Designing a nanobody against a transposase zinc finger

The surface that the nanobody covered in the models combined strands, helices and loops, with positively charged side chains lying beside aromatic and aliphatic ones. It belonged to the zinc finger of transposase IS204/IS1001/IS1096/IS1165 from Paracoccaceae. All structures and outcomes here were computed, with predicted complexes and their interface scores standing in for measurements.

Target sequence: MPYTKVILGPRYQVRLEDMAATDCVFARCLACDRTWRIATHRLHDRYPAYERLLDITREMKCPCGAVGEQFVWHVLRASISVR

Starting nanobody: QVQLVESGGGLVQAGGSLRLSCAASGNIYSINSMGWYRQTPGSQRELVATISAFLSPGAGNTNYVDSVKGRFTISGDNAKNTVYLQMSSLKPEDTAVYYCNLLLQSGDPTGAYDYWGQGTQVTVSS

Computed backbone of the complex, before any changes:
């Protein structure tokens, strides 16, 4: 199934409700360049729908020791526009 | 409950080849990346190679430390949850304990866990 990159707005304006439940959400650590998938339903279980992406990002931790501001988000959305 | 089983290490002459394998088992539904690190006595564990998957076309990202580029190849078998490191043109400076690494999402969505194998010795003689 093809996926397209979702262009998110600034972290202080993007909220958890802006992510669809079926989106594939990834965090990339800028310090060690590792990427891990974040199960979207776990975000919705943990945070209210209005929670800013900025505040969620501040709680991110990498096993390499990097925190918060060293993470970027990637969101992919499944496309069904092709028959 | 996650287990890593490494194999393939040993003694080899310079210029030779080895293939390391690491199989992950247990509760591994959310594997995010796997890789190989190495360590010599008195040094910190250093990255050798990693492989991670993206869902976009053109798939898997690999990353290598400069000293092994062109000589080592990392690959994976998603059906077996196994990563391989094909090592060619081995040099004495490649002598180290090689550790398999698994990055798995934790129960907290904002974190991940490292899991490490016990290590396998690779010794390259001249």

Residues are numbered sequentially along each chain, without an antibody numbering scheme. Every substitution was made in the nanobody, on the best design so far. At first that was the starting sequence, which could not be placed reliably on the target.

The first design combined N32→R in CDR1, L55→N in CDR2, and L103→Y and G107→Y in CDR3, and it ranked worse than the start. Neither sequence had a dependable binding mode, so contacts could not explain the difference.

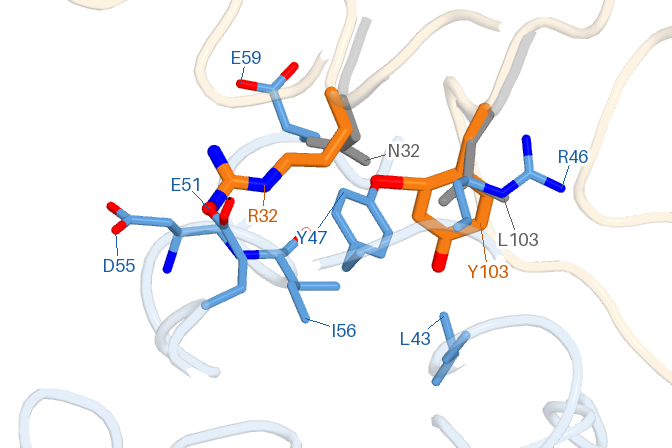
N32→R and L103→Y near target L43, R46 and Y47, with the old binder laid onto the new pose, old side chains gray, new ones orange and target residues blue. Each close-up shows one of several predicted models, with close polar atoms joined by dashes; the text counts only contacts that most of the models share.

G111→I, alone in CDR3, ranked better and became the best design so far. The nanobody now took a defined position, with its I111 just brushing target K61. So light a contact hardly explained the gain; replacing a flexible glycine may have steadied the loop.

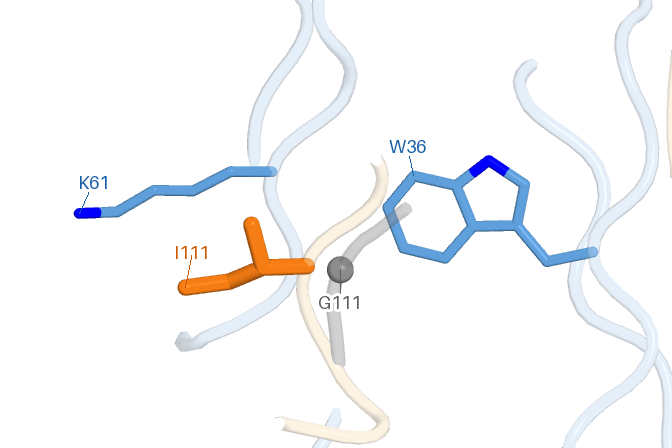
G111→I beside target W36 and K61.

With I111 carried forward, S52→D in CDR2 plus Q105→D, T110→L and A112→D in CDR3 ranked far worse. Binder T110 had rested against target Y47 and M60, and binder A112 against target W36, while both formed main-chain hydrogen bonds with target K61. The new pose was unreliable. A charge beside the tryptophan may have been costly, though no substitution was isolated.

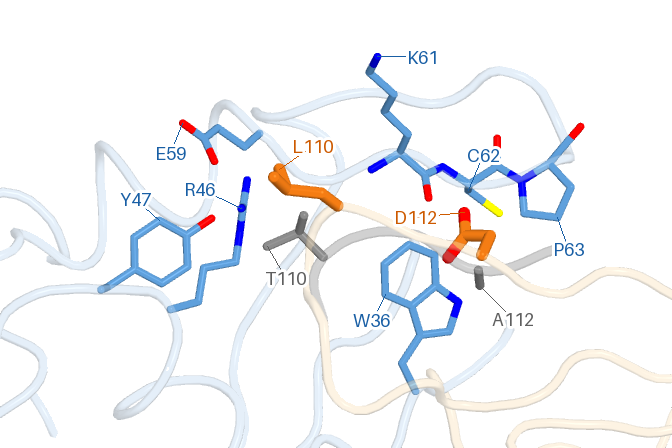
T110→L and A112→D laid onto the earlier pose, near target W36, Y47 and K61.

A design with N32→W, S52→A and S106→V was inferior by the score. Binder N32 had hydrogen-bonded to the backbone of target R37, and the backbone of binder S106 to target R42. The variant's placement was uncertain, perhaps because a bulky indole could not stand in for a small amide against the target strand.

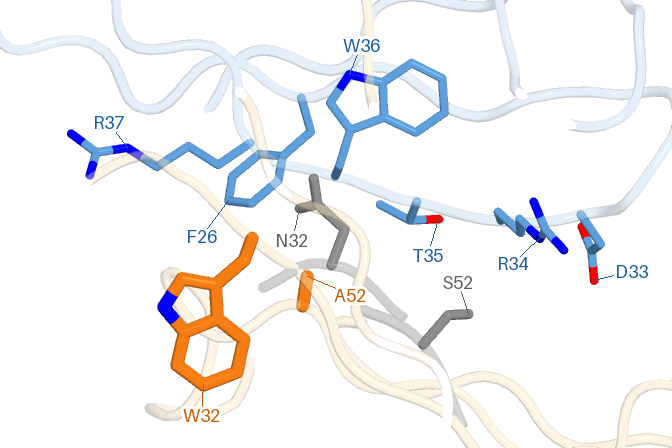
N32→W and S52→A with target F26, W36 and R37.

Next came S52→P, S56→D, G107→A and T110→S, which together ranked worse and left the pose in doubt. Binder S56 had lain against target F26, and the backbone of binder G107 had hydrogen-bonded to target R42. Serine at 110 also lacked the methyl group of threonine, possibly reducing packing against target Y47 and M60.

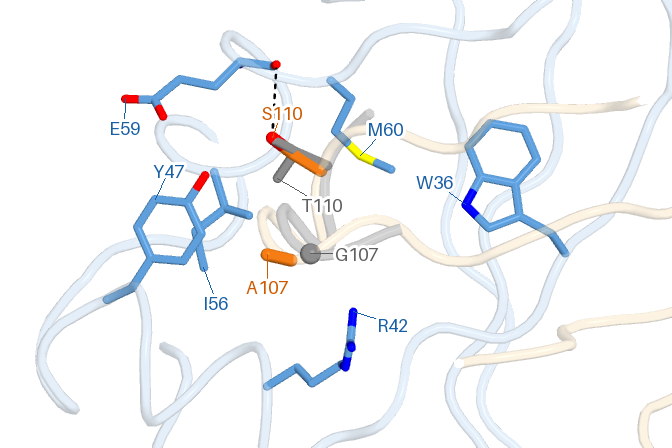
T110→S and G107→A near target R42, Y47 and M60.

N32→Y, S33→I and Y113→W ranked far worse. In CDR1, N32 had bonded to the backbone of target R37 and S33 had sat against target R34, while Y113 in CDR3 only grazed target P63. No trustworthy pose remained. All three side chains grew, so crowding was a plausible cause.

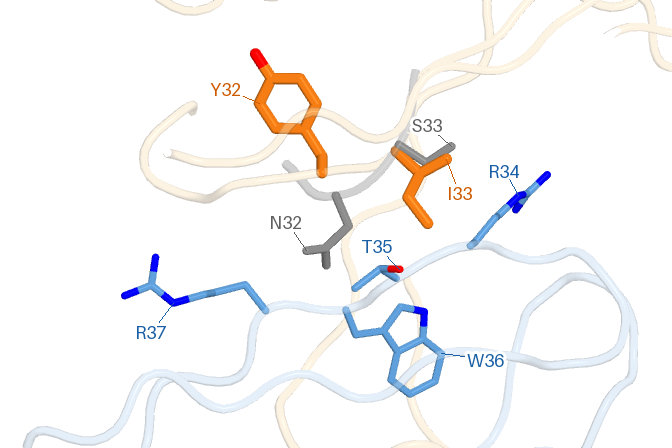
N32→Y and S33→I laid onto the earlier pose, along target R34 to R37.

The set L55→K, P109→M, Y113→F and D114→F was far inferior by the score. Binder P109 had nestled against the target helix at R42, L43 and R46, and binder D114 had formed a salt bridge with target R34. Phenylalanine could not supply that charge pairing, but the new complex was too uncertain to show which loss mattered.

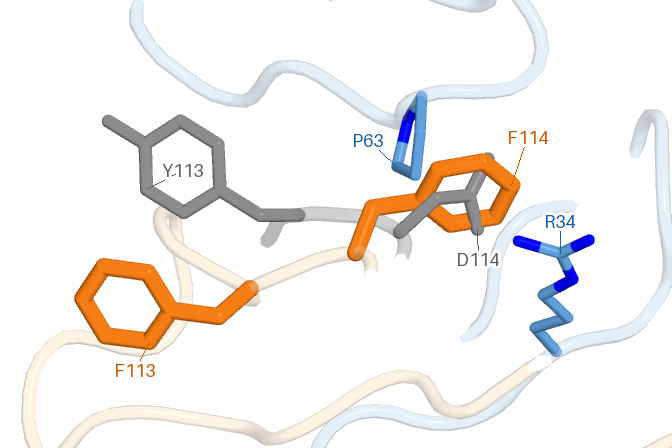
D114→F and Y113→F laid onto the earlier pose, beside target R34 and P63.

With S30→D, S106→W and T110→D, the nanobody ranked worse and lost its defined placement. Binder S30 had only skimmed target R37. Acidic residues might seem suited to an arginine-rich surface, but binder position 110 had faced target Y47 and M60, where a carboxylate would probably shed water without finding a counter-charge.

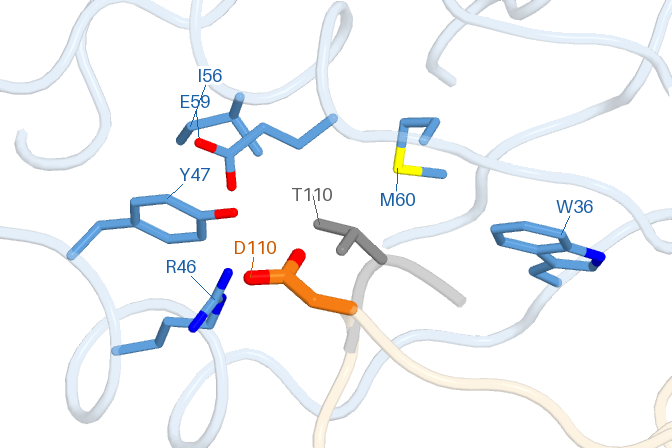
T110→D laid onto the earlier pose, among target W36, Y47 and M60.

S33→D, L55→I, L103→F and D108→G produced a design that ranked far worse. Binder L103 had fitted against target R34, W36 and P63, and binder D108 had paired with the charge of target R46. Enlarging the first and removing the second side chain could both have hurt, although the prediction gave no reliable new contacts.

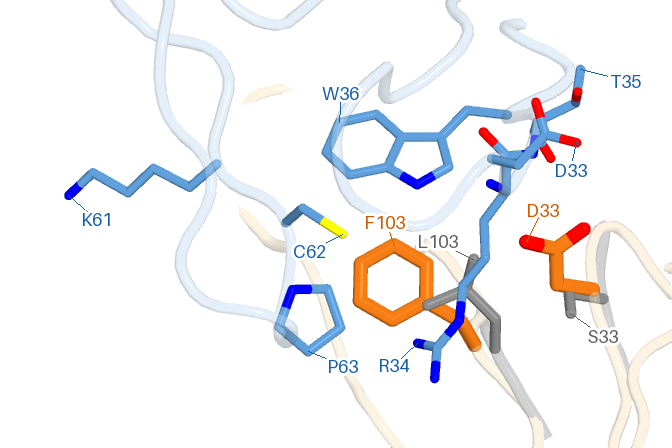
L103→F and S33→D laid onto the earlier pose, near target R34, W36 and P63.

Three CDR3 substitutions, L103→D, P109→L and A112→P, ranked far worse as a group. Binder L103 and A112 had both contacted target W36, while binder P109 met the helix. The pose became uncertain, possibly because a charge replaced a hydrophobic contact while the loop lost one proline and gained another.

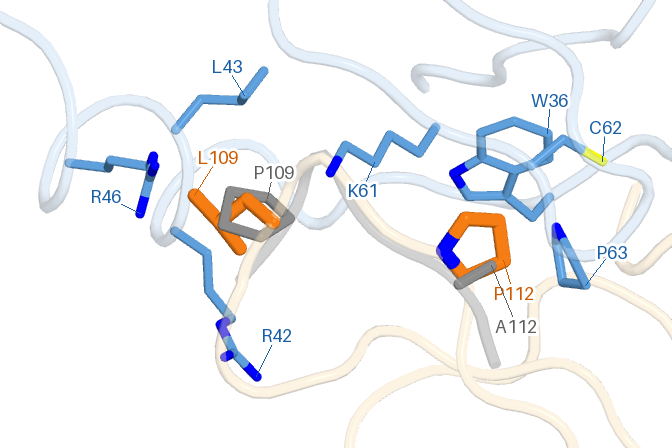
P109→L and A112→P with target W36, R42, R46 and K61.

I111→S on its own ranked about the same, so isoleucine stayed. Serine touched target K61 just as lightly, and elsewhere binder S56 lost its contact with target F26. This suggested that the earlier gain at 111 owed more to replacing glycine than to adding hydrophobic bulk.

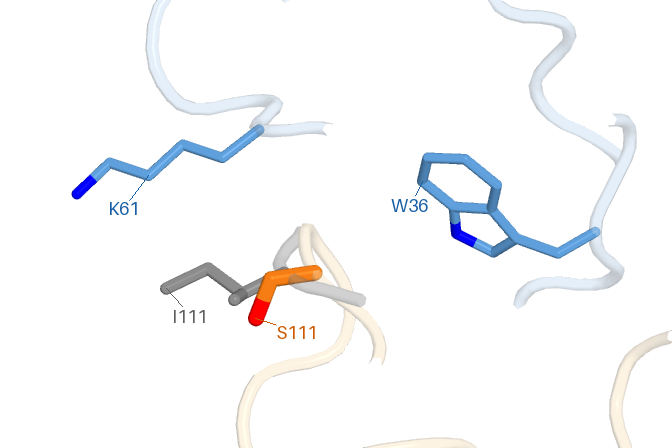
I111→S beside target W36 and K61.

The combination of L103→F, G107→R, P109→Q and A112→M was inferior by the score. It altered two residues that had lain against target W36 and two that had met target R42, and no convincing pose emerged. Crowding at the tryptophan or repulsion between arginines may have contributed.

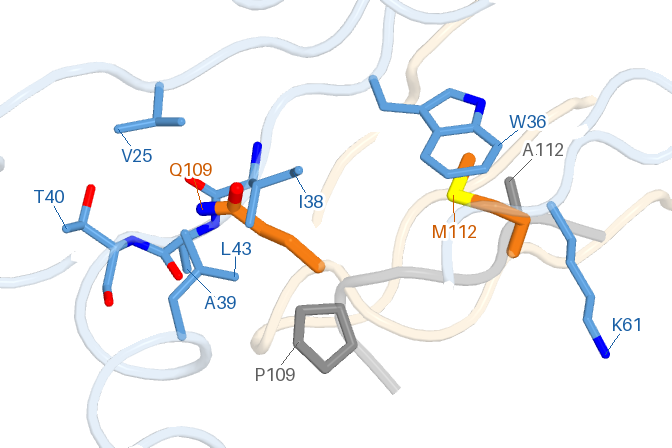
P109→Q and A112→M laid onto the earlier pose, near target W36, I38 and L43.

S33→Q, G107→D, D108→Y and D114→F ranked far worse. Binder D108 and D114 had formed salt bridges with target R46 and R34 respectively, and both gave way to uncharged rings. That double loss was a reasonable suspect, but the variant could not be positioned well enough to confirm it.

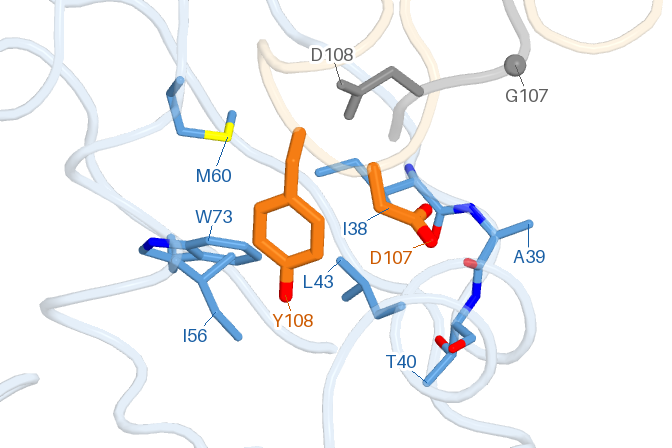
D108→Y and G107→D laid onto the earlier pose, near target I38, L43 and M60.

T110→V, I111→S and A112→P together ranked better and were carried forward. The pose shifted. Binder V110 lay against target I38 and M60 and made a backbone hydrogen bond to target W36, whereas threonine had contacted target Y47, M60 and K61. The link to the backbone of target K61 now came from binder S111, and binder P112 sat against target W36 and P63. In CDR2, F54 gained contact with target R37 as S56 left target F26.

Valine, with a methyl in place of threonine's hydroxyl, probably suited this nonpolar patch, and proline may have stiffened the loop. Neither could be credited alone. Serine at 111 had been neutral by itself and proline at 112 had appeared in a far worse design, so the accompanying substitutions seemed to matter.

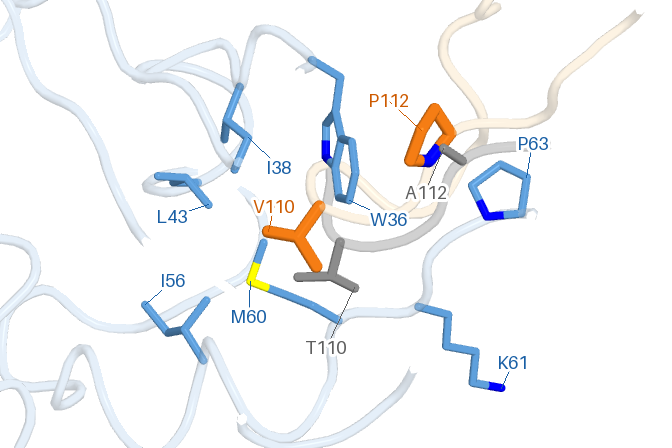
T110→V and A112→P among target W36, I38, M60 and P63.

On this background, Q105→D, S106→G and G107→D proved superior by the score, giving a new best design so far. Binder positions 106 and 107 kept their backbone hydrogen bonds to target R42, while position 105 went from hydrogen-bonding that arginine to merely grazing it. The contacts thus did not explain the gain, though extra negative charge near the arginine or a more accommodating turn may have helped.

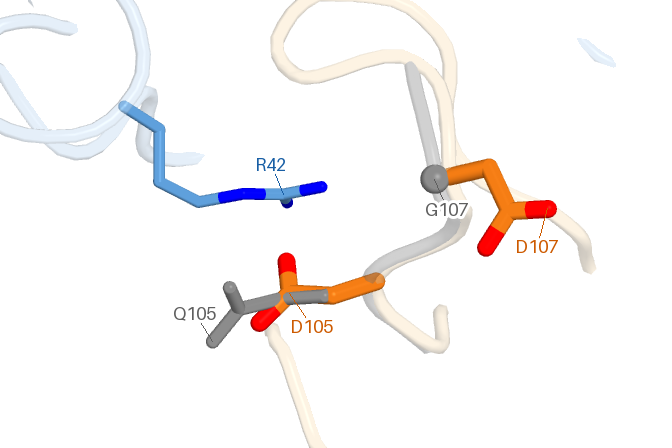
G107→D and Q105→D around target R42.

Adding Y29→R, S52→D, L104→K and D114→E gave a design that ranked better, and all four were kept. Binder E114 preserved the salt bridge to target R34 and the contact with target P63, using a longer side chain. Binder D52 lightly touched target R37 as well as F26. Positions 29 and 104 had no lasting target contact before or after, and binder W116 lost its contact with target R34. The source of the improvement was unclear.

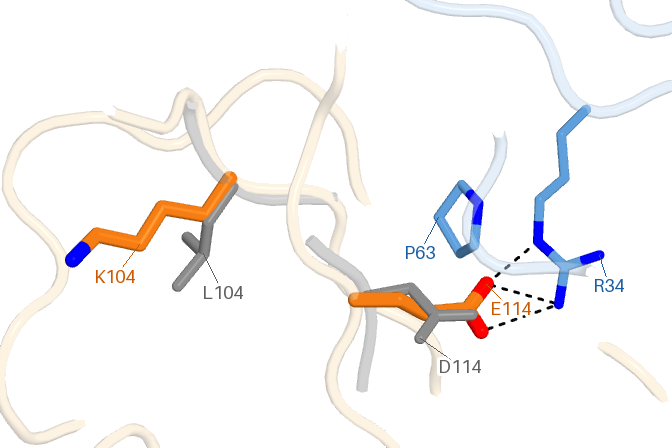
D114→E and L104→K with target R34 and P63.

The single substitution G106→P ranked far worse. The backbone hydrogen bond to target R42 survived, so the contacts offered no explanation. Both serine and glycine had been accommodated here, which suggested that the proline ring forced backbone angles unsuited to this part of CDR3.

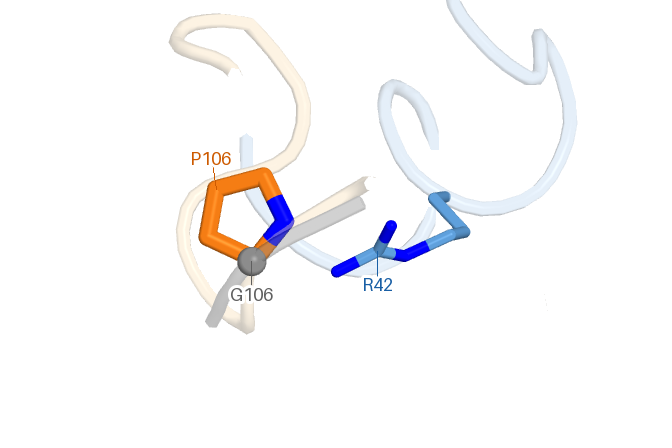
G106→P beside target R42.

N32→Y, D52→V and D108→Y were far inferior by the score. Binder Y32 still lay against target W36 and R37 but lacked asparagine's hydrogen bond to the R37 backbone. Binder V52 settled against target F26, and binder Y108 made only glancing contacts. Elsewhere, binder V110 lost its hydrogen bond to target W36, and binder S111 its packing against target K61. New contacts, including a salt bridge from binder D105 to target R42, apparently did not compensate.

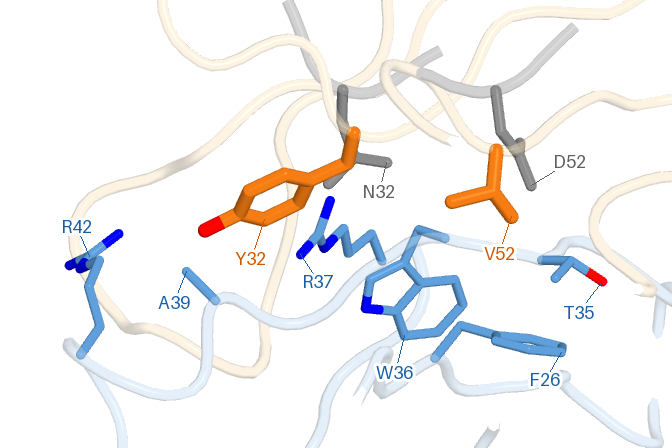
N32→Y and D52→V near target F26, W36 and R37.

A design carrying D52→E, D108→N, V110→S and S111→P ranked far worse and had no dependable pose. Binder D52 and D108 had made only marginal contacts, whereas V110 and S111 had engaged target W36, I38, M60 and K61. Losing valine's nonpolar surface and serine's hydrogen bonding was therefore a plausible, though untested, cause.

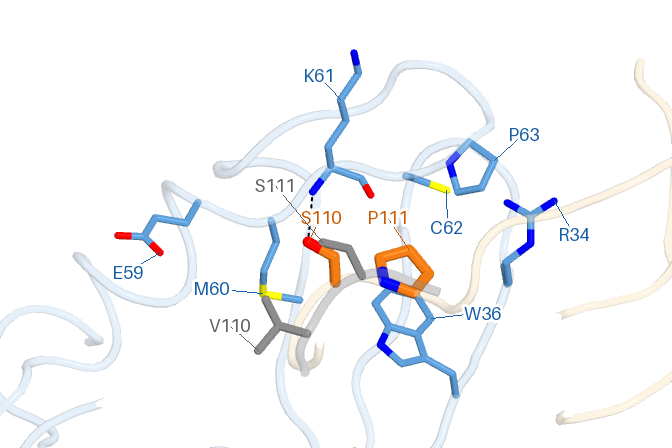
V110→S and S111→P near target W36, M60 and K61.

The best design overall was the sixteenth, which differed from the start by Y29→R, S52→D, L104→K, Q105→D, S106→G, G107→D, T110→V, G111→S, A112→P and D114→E. It ranked far better than the starting nanobody, and its interface was predicted with moderate confidence.

Its sequence: QVQLVESGGGLVQAGGSLRLSCAASGNIRSINSMGWYRQTPGSQRELVATIDAFLSPGAGNTNYVDSVKGRFTISGDNAKNTVYLQMSSLKPEDTAVYYCNLLKDGDDPVSPYEYWGQGTQVTVSS

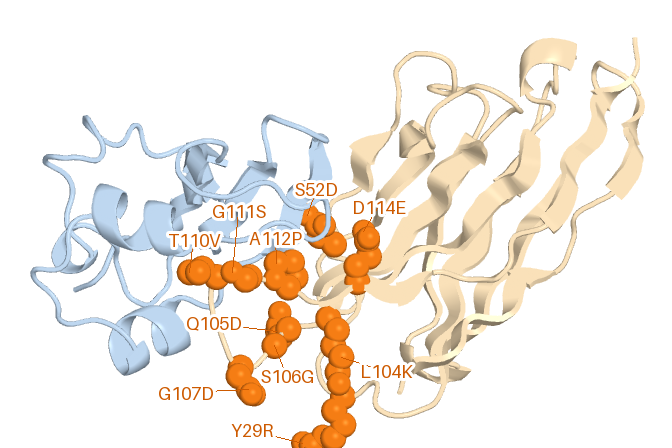
The whole final complex, with the target pale blue, the binder pale orange and the side chains that differ from the start as orange spheres.

Against this target, the predictions favored an interface carried mainly by CDR3. At its center were compact residues: a nonpolar valine at 110 against target I38 and M60, a serine at 111 hydrogen-bonding to the backbone of target K61, and a proline at 112 against target W36 and P63. On one side, binder G106 and D107 offered their backbone to target R42, and binder P109 rested on target R42 and R46. On the other, an acidic residue at 114 paired with target R34. CDR1 contributed a small polar side chain, N32, that reached the backbone of target R37.

The clearest thing to avoid was proline at 106, and glycine at 111 was also disfavored. With less certainty, because the substitutions came in groups, the predictions argued against bulky residues at 32, replacing L103 or P109, removing the acids at 108 and 114, and putting charge at 110 or 112. Overall they favored negative charge near the target's arginines, modest nonpolar side chains on the patch around target W36, and a loop that kept its backbone hydrogen bonds.